Designing an antibody against NADH dehydrogenase subunit NDUFA2

The target is NADH dehydrogenase [ubiquinone] 1 alpha subcomplex subunit 2.

Target sequence: MAASKAAAKFGAHLKELRLHLCQKSSESAGVREFITKHYPSLKASNPTLPVLIRECSGVQPKLYARYAFGKESHVPLAGMTADQVLAAVGQIAQKTV

Starting heavy and light variable domains, each numbered sequentially: VH: QVELVQSGAEVKKPGESLKISCKGSGYTFTKDTFGWVRQAPGKGLEWMGEINLDYGHTEYSPSFQGQVTISADKSISTAYLQWSSLKASDTAMYYCARELGDTYALGYWGQGTLVTVSS VL: DIALTQPASVSGSPGQSITISCTGTSSKFIGFTFVSWYQQHPGKAPKLMIYEVRRRPSGVSNRFSGSKSGNTASLTISGLQAEDEADYYCSSYIVIVDVMVFGGGTKLTVL

A model of the two together, with the target as the first chain:
């Protein structure tokens, strides 16, 4: 994977992203780093896309996507690096449903 | 308690059509995805596809796309697996199964429907 | 494209621990992510033993545990008992294409 560049602009089929994480656990470390390192540019490229960040003690980190017609998908993020989290976001956000 | 009851065993000839069913009951969760899994005699499990009753979307394994039709009747909590023209190679046990919550895992299984296709 | 490889058979003695591997080909980021394990006794429907890599459904003994490292998932059965003799299948749901795959199955023999 090449170094991160400008964040992708997602299509209108994607209605919402939700990101669950723990504030302290090692399993969520990559998600926390993604939020500081990559999320600002992702949000700037997708200013009208709702992105919900939810912190709960002890929760396993997960990414949820809601698409048109009520379709949803989710993926676990535990143990991922920030770059892996960014790649997972790109893949699930751009999934054809 | 969640229960999946499948239609009874079938003995068919090549070229005949068939529709088997799986009726669910006793559940209280909101997501309702039914999957179909084939097991040929002495062989392993093969995922055929699924249907989500909440929005009606179907997904098929590439190996079974175009070979079967998966459908459902939400009003009676029933999923169906249908062939337009059976082949001898369709002889197998067919299980229906339901997802455990939104885990992408098959938590609940029917008893199976044995389909035998022979000349 | 995506296949899950399991050993054809494994064996162990009562009281021992055994591990069954499940190795898949995946993309670097969302491939092999939702792993589950199923136990099947002869003539019976499969039973879910492990989901989401390491979680146990209600009613499944804590002798069954799951783990994953890279593209290899493992089911470990500790304190092996005669009733554990069965076929075991790993499975993964490939979210990006909405396809579930099963491994070829592993016959566990308790000697």

All structures and binding effects here are computed, and experiments would be needed to confirm them.

Would heavy Phe34Ile, His57Phe and Gly101Glu with light Thr33Asn make the antibody bind any differently from the starting sequence?

Result: Yes, it is predicted to bind more strongly. Heavy His57 only grazes target Lys71, whereas the more hydrophobic Phe57 packs against both Lys71 and Phe69. Light Asn33 keeps threonine's contact with target Pro76 and adds hydrogen bonds to the backbone of Pro76 and Ala78. Heavy positions 34 and 101 make no lasting contact. No single substitution can take the credit, and all four carry forward as the parent sequence.

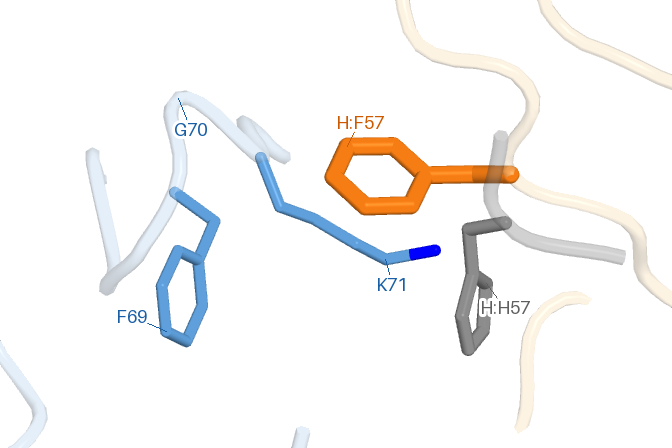
Heavy His57Phe, with the old side chain gray, the new one orange, and target Phe69, Gly70 and Lys71 blue. Here and below, any dashes link polar atoms that lie close in one sampled model; some don't hold up in repeat predictions, and the text doesn't count them.

What happens to binding if we go with light Val95Asn?

Result: Predicted binding gets much weaker. Asparagine keeps valine's backbone hydrogen bond to target Lys95 and adds one to the backbone of target His74, so the contacts do not explain the loss.

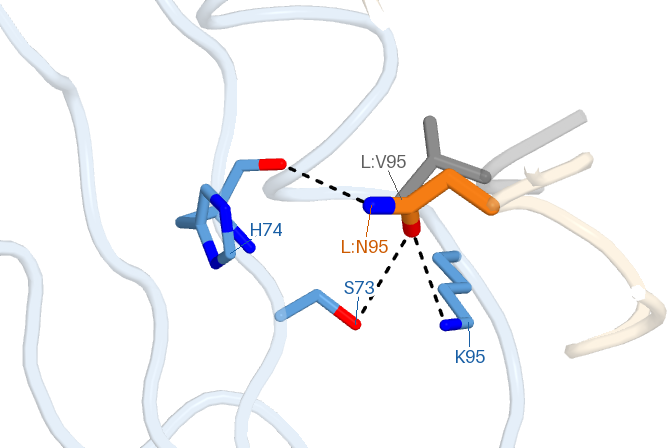
Light Val95Asn beside target Ser73, His74 and Lys95.

Does combining heavy Leu53Pro and Phe57Tyr with light Asn33Leu and Val35Leu impair binding?

Result: Yes, modelled binding is badly impaired. Heavy Tyr57 keeps target Lys71 but loses Phe69. Light Leu33, whose side chain cannot hydrogen bond, leaves the target backbone for Met80, and heavy Asp102 loses contacts with target Lys62 and Tyr64. The other substituted residues make no stable contact, though they could alter loop shape.

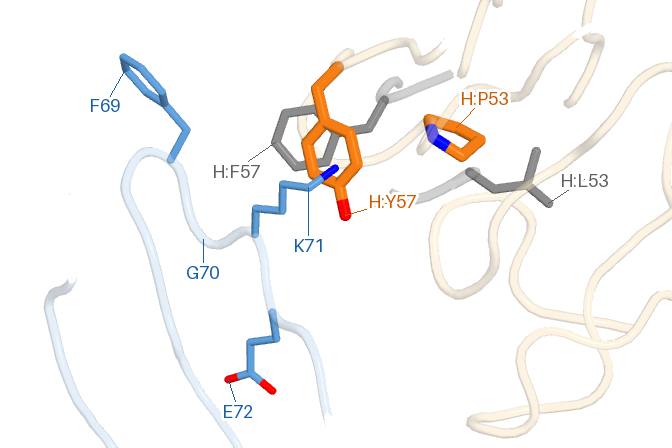
Heavy Phe57Tyr and Leu53Pro with target Phe69, Gly70, Lys71 and Glu72.

Does light Glu52Val render the antibody less effective at binding?

Result: Yes, it is predicted to be far less effective. Glutamate forms a salt bridge with target Lys62 and rests against Pro76. The variant cannot be placed reliably on the target, but valine has no charge, so losing that bridge is a likely cause.

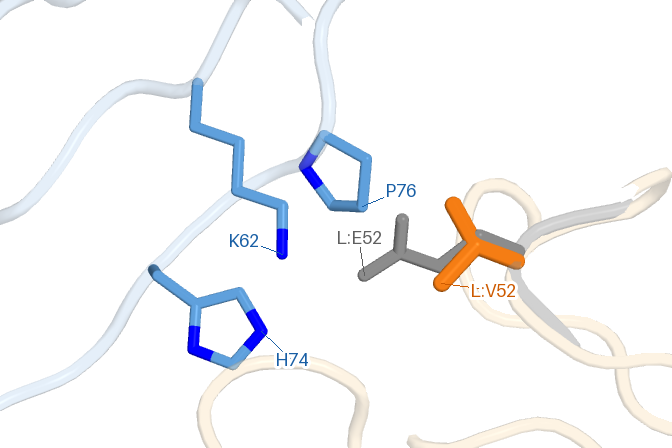
Light Glu52Val laid onto the parent's pose, near target Lys62, His74 and Pro76.

Would heavy Lys31Tyr and Tyr104Gln with light Asn33Trp and Ile96Glu change binding relative to the parent sequence?

Result: Yes, computed binding is weaker. Bulky light Trp33 loses asparagine's hold on target Pro76 and Ala78. Heavy Gln104 still hydrogen bonds to the backbone of target His74, but packs against Pro76 in place of His74. Heavy position 31 makes no lasting contact and light 96 stays peripheral, so light 33 and heavy 104 are the likelier contributors.

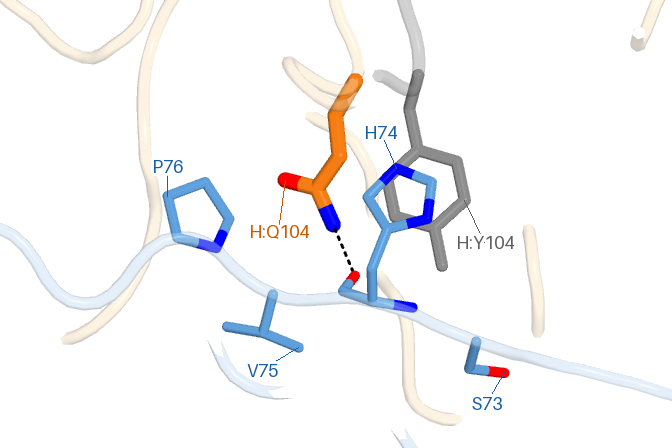
Heavy Tyr104Gln beside target Ser73, His74, Val75 and Pro76.

What happens if we go with heavy Phe57Met, Glu59Trp, Asp102Tyr and Thr103Asn?

Result: Predicted binding weakens sharply. In the parent, heavy Phe57 and Glu59 meet target Lys71 through packing and a salt bridge, while heavy Asp102 hydrogen bonds with target Lys62, Tyr64 and His74. Replacing the acids with large aromatics plausibly disrupts both patches, but there is no dependable structure to check.

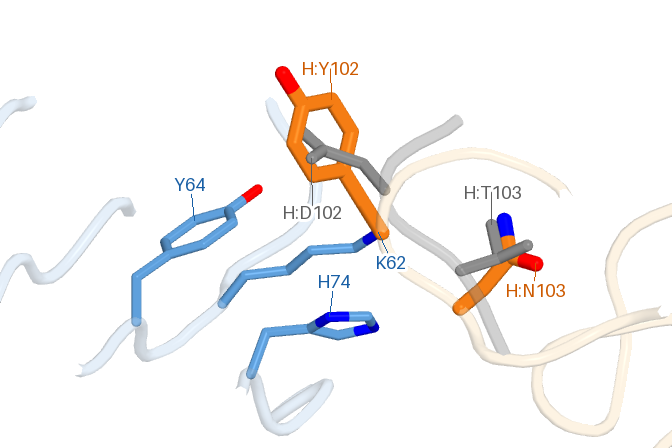
Heavy Asp102Tyr and Thr103Asn laid onto the parent's pose, near target Lys62, Tyr64 and His74.

Does heavy Tyr55Phe with light Gly31Met, Phe32Tyr and Phe34Pro impair binding?

Result: No, modelled binding is left about intact. Light position 32 shifts from target Val75, Ala88 and Gln91 to Met80 and Ala87. Light Pro34 keeps target Pro76 but gives up phenylalanine's contacts with His74 and Val75. The other two positions still only brush the target. This light-chain loop seems to tolerate some repacking, and the parent sequence stays.

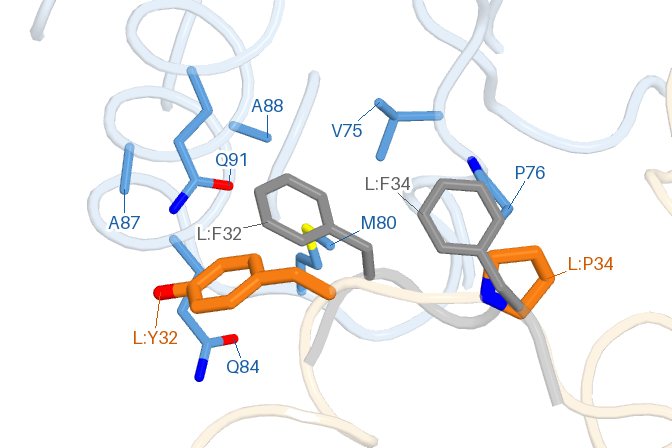
Light Phe32Tyr and Phe34Pro with target residues including Val75, Pro76, Met80 and Ala87.

Does light Phe34Thr make the antibody a less effective binder?

Result: No, it is predicted to be more effective. Phenylalanine spans target His74, Val75 and Pro76. Threonine touches only Pro76, but light Ile30 now reaches target Val75, so the smaller residue may let the loop settle differently. Size may not be everything, since proline here brought no gain alongside other substitutions. This variant becomes the parent sequence.

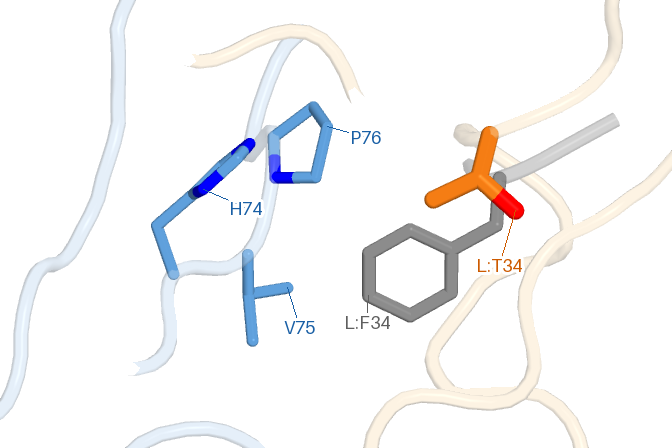
Light Phe34Thr beside target His74, Val75 and Pro76.

Would heavy Asp102Arg and Tyr104Trp with light Asn33Pro and Val95Ile bind any differently from the new parent?

Result: Yes, far more weakly in the prediction. All four original residues make hydrogen bonds across the interface. The variant has no reliable placement, but arginine could repel target Lys62, and proline cannot donate asparagine's hydrogen bonds.

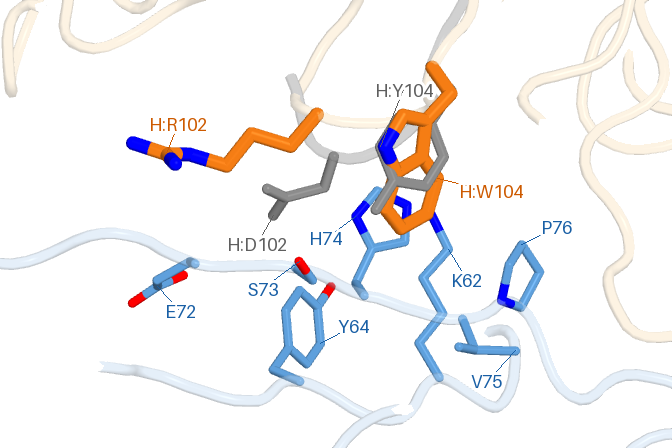
Heavy Asp102Arg and Tyr104Trp laid onto the parent's pose, near target residues including Lys62, Tyr64 and His74.

What happens to binding with light Val97Ile?

Result: Predicted binding is roughly unchanged. Neither residue keeps in contact with the target, which probably explains why the extra carbon matters little. The parent keeps valine.

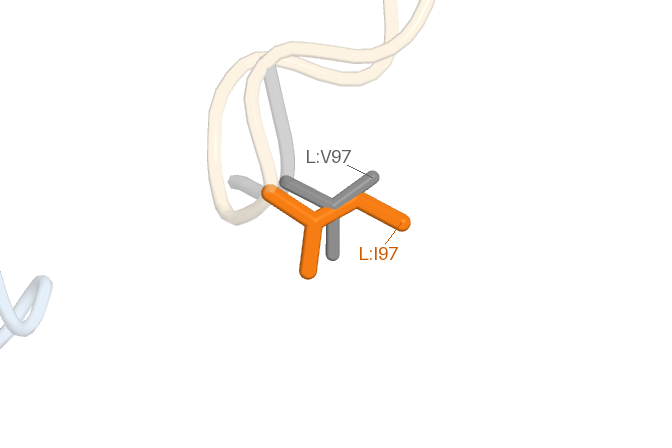
Light Val97Ile, with no target residue close enough to draw.

Do heavy Tyr55Pro and Tyr104Arg with light Ile30Val and Arg55Tyr impair binding?

Result: Yes, computed binding is severely impaired. Heavy Arg104 still lies against target His74 but loses the hydrogen bond to its backbone. The shorter light Val30 no longer reaches target Val75, and heavy positions 55 and 57 both lose touch with target Phe69. Light Tyr55 removes a positive charge near target Lys62 and hydrogen bonds to Glu27, but any benefit is outweighed.

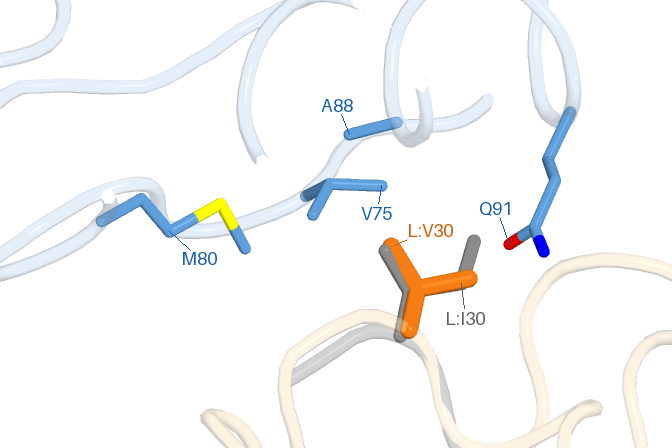
Light Ile30Val with target Val75, Met80, Ala88 and Gln91.

Does heavy Asp102Gln with light Ile30Asp, Gly31Ile and Asp98Gln render the antibody less effective?

Result: Yes, it is expected to bind much less effectively. Heavy Gln102 keeps its backbone hydrogen bonds but loses target Tyr64. Charged light Asp30 leaves target Val75, Ala88 and Gln91, although light Ile31 picks up Ala88. Light Gln98 trades a salt bridge with target Lys95 for hydrogen bonds to Lys71 and Lys95. Any of these losses could contribute.

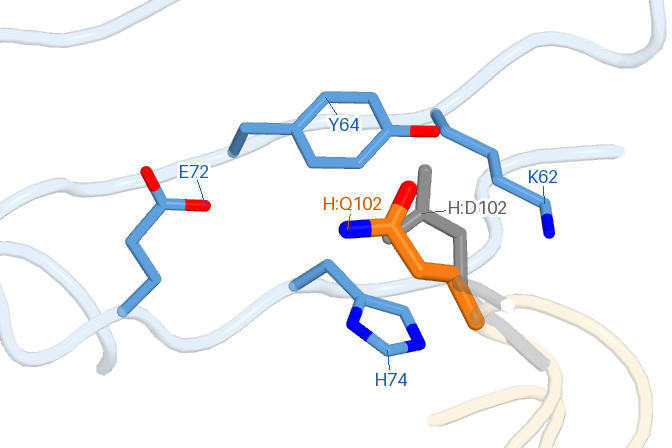
Heavy Asp102Gln with target Lys62, Tyr64, Glu72 and His74.

Would light Asp98Met leave the antibody binding any differently from the parent sequence?

Result: Yes, it is predicted to bind far more weakly. Methionine lies against target Lys71 and Ser73 but cannot replace aspartate's salt bridge with Lys95. Light Val95 also loses its hydrogen bond to that lysine, and light Ile30 slips off target Ala88. The charge pair probably helps hold neighboring contacts in place.

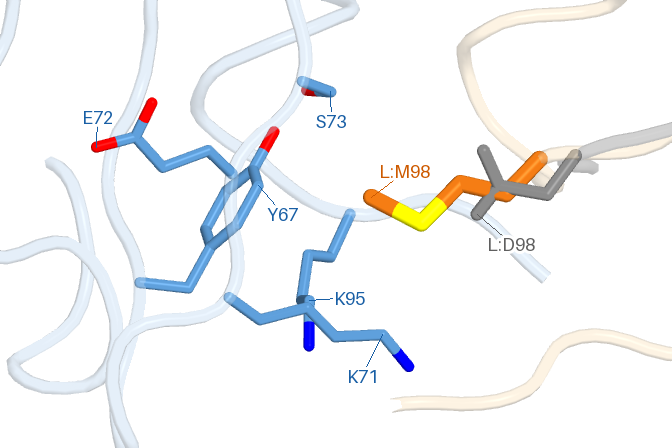
Light Asp98Met with target residues including Lys71, Ser73 and Lys95.

What happens if we go with light Asn33Thr, restoring the starting residue?

Result: Very little changes in modelled binding. Threonine loses the hydrogen bond to target Ala78 but still packs against Pro76 and bonds to its backbone. The Ala78 bond therefore seems dispensable, though the parent keeps asparagine.

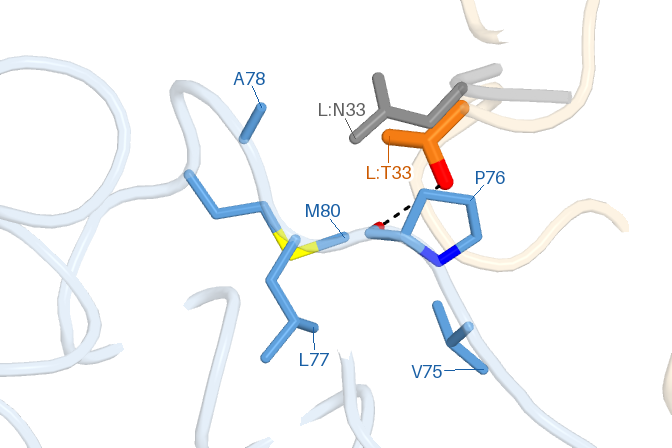
Light Asn33Thr with target Val75, Pro76, Leu77, Ala78 and Met80.

Does heavy Asp32Tyr with light Gly31Pro, Asn33Thr and Val97Ile impair binding?

Result: No, predicted binding is essentially intact. Light Pro31 packs against target Met80, which glycine only skims, and light Thr33 again holds target Pro76 without Ala78. Heavy 32 and light 97 make no stable contact. Heavy Asp102 gains a salt bridge with target Lys62 while losing its backbone bond to His74. With no net gain, the parent sequence stays.

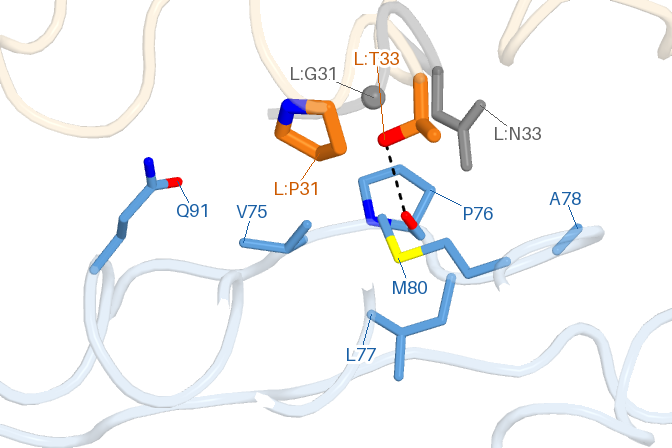
Light Asn33Thr and Gly31Pro with target residues including Pro76, Ala78 and Met80.

Does light Val95Gln render the antibody less effective at binding?

Result: No, it is computed to be about equally effective, and valine stays. Glutamine keeps the backbone bond to target Lys95 and adds one to the His74 backbone. That may offset heavy Asp102 losing its hydrogen bond to target Tyr64 and light Ile30 leaving target Val75 and Ala88. Asparagine made the same bonds in an earlier parent and fared far worse, a difference these contacts do not explain.

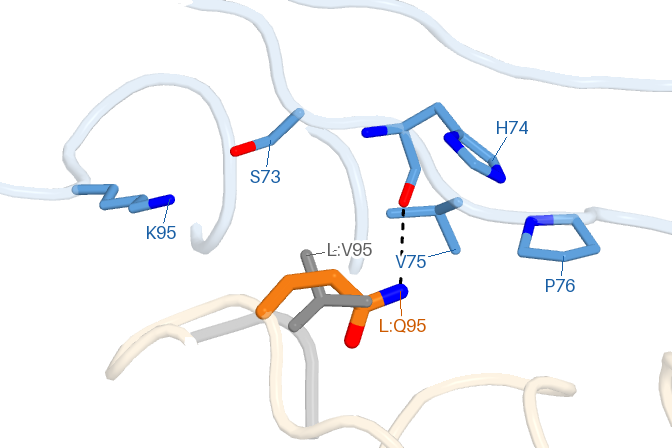
Light Val95Gln with target residues including His74, Val75 and Lys95.

The best design overall carries heavy Phe34Ile, His57Phe and Gly101Glu with light Thr33Asn and Phe34Thr. It is predicted to bind far better than the starting antibody, with a confidently modelled interface.

Final sequence: VH: QVELVQSGAEVKKPGESLKISCKGSGYTFTKDTIGWVRQAPGKGLEWMGEINLDYGFTEYSPSFQGQVTISADKSISTAYLQWSSLKASDTAMYYCARELEDTYALGYWGQGTLVTVSS VL: DIALTQPASVSGSPGQSITISCTGTSSKFIGFNTVSWYQQHPGKAPKLMIYEVRRRPSGVSNRFSGSKSGNTASLTISGLQAEDEADYYCSSYIVIVDVMVFGGGTKLTVL

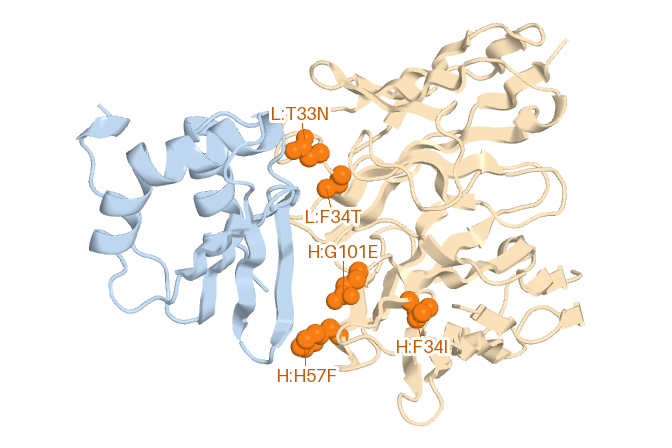
The whole final complex, with the target pale blue, the antibody pale orange and side chains that differ from the start as orange spheres.

The predictions favor acidic residues facing the target's lysines. The clearest cases are light Glu52 against target Lys62 and light Asp98 against target Lys95, where a single hydrophobic substitution is very costly. Heavy Glu59 at target Lys71 and heavy Asp102 near target Lys62 and Tyr64 fit the pattern, although they change only in groups.

Along target His74 to Ala78, the predictions favor small polar residues: asparagine or threonine at light 33, and threonine over phenylalanine at light 34. Grouped substitutions also suggest keeping tyrosine at heavy 104 for target His74, phenylalanine at heavy 57 for target Phe69 and Lys71, and isoleucine at light 30 for target Val75, Ala88 and Gln91.

They argue against removing the interface acids, against asparagine at light 95 and, less certainly, against bulky hydrophobic residues or proline at light 33. Preserving the charge pairs appears to matter more than adding another hydrogen bond.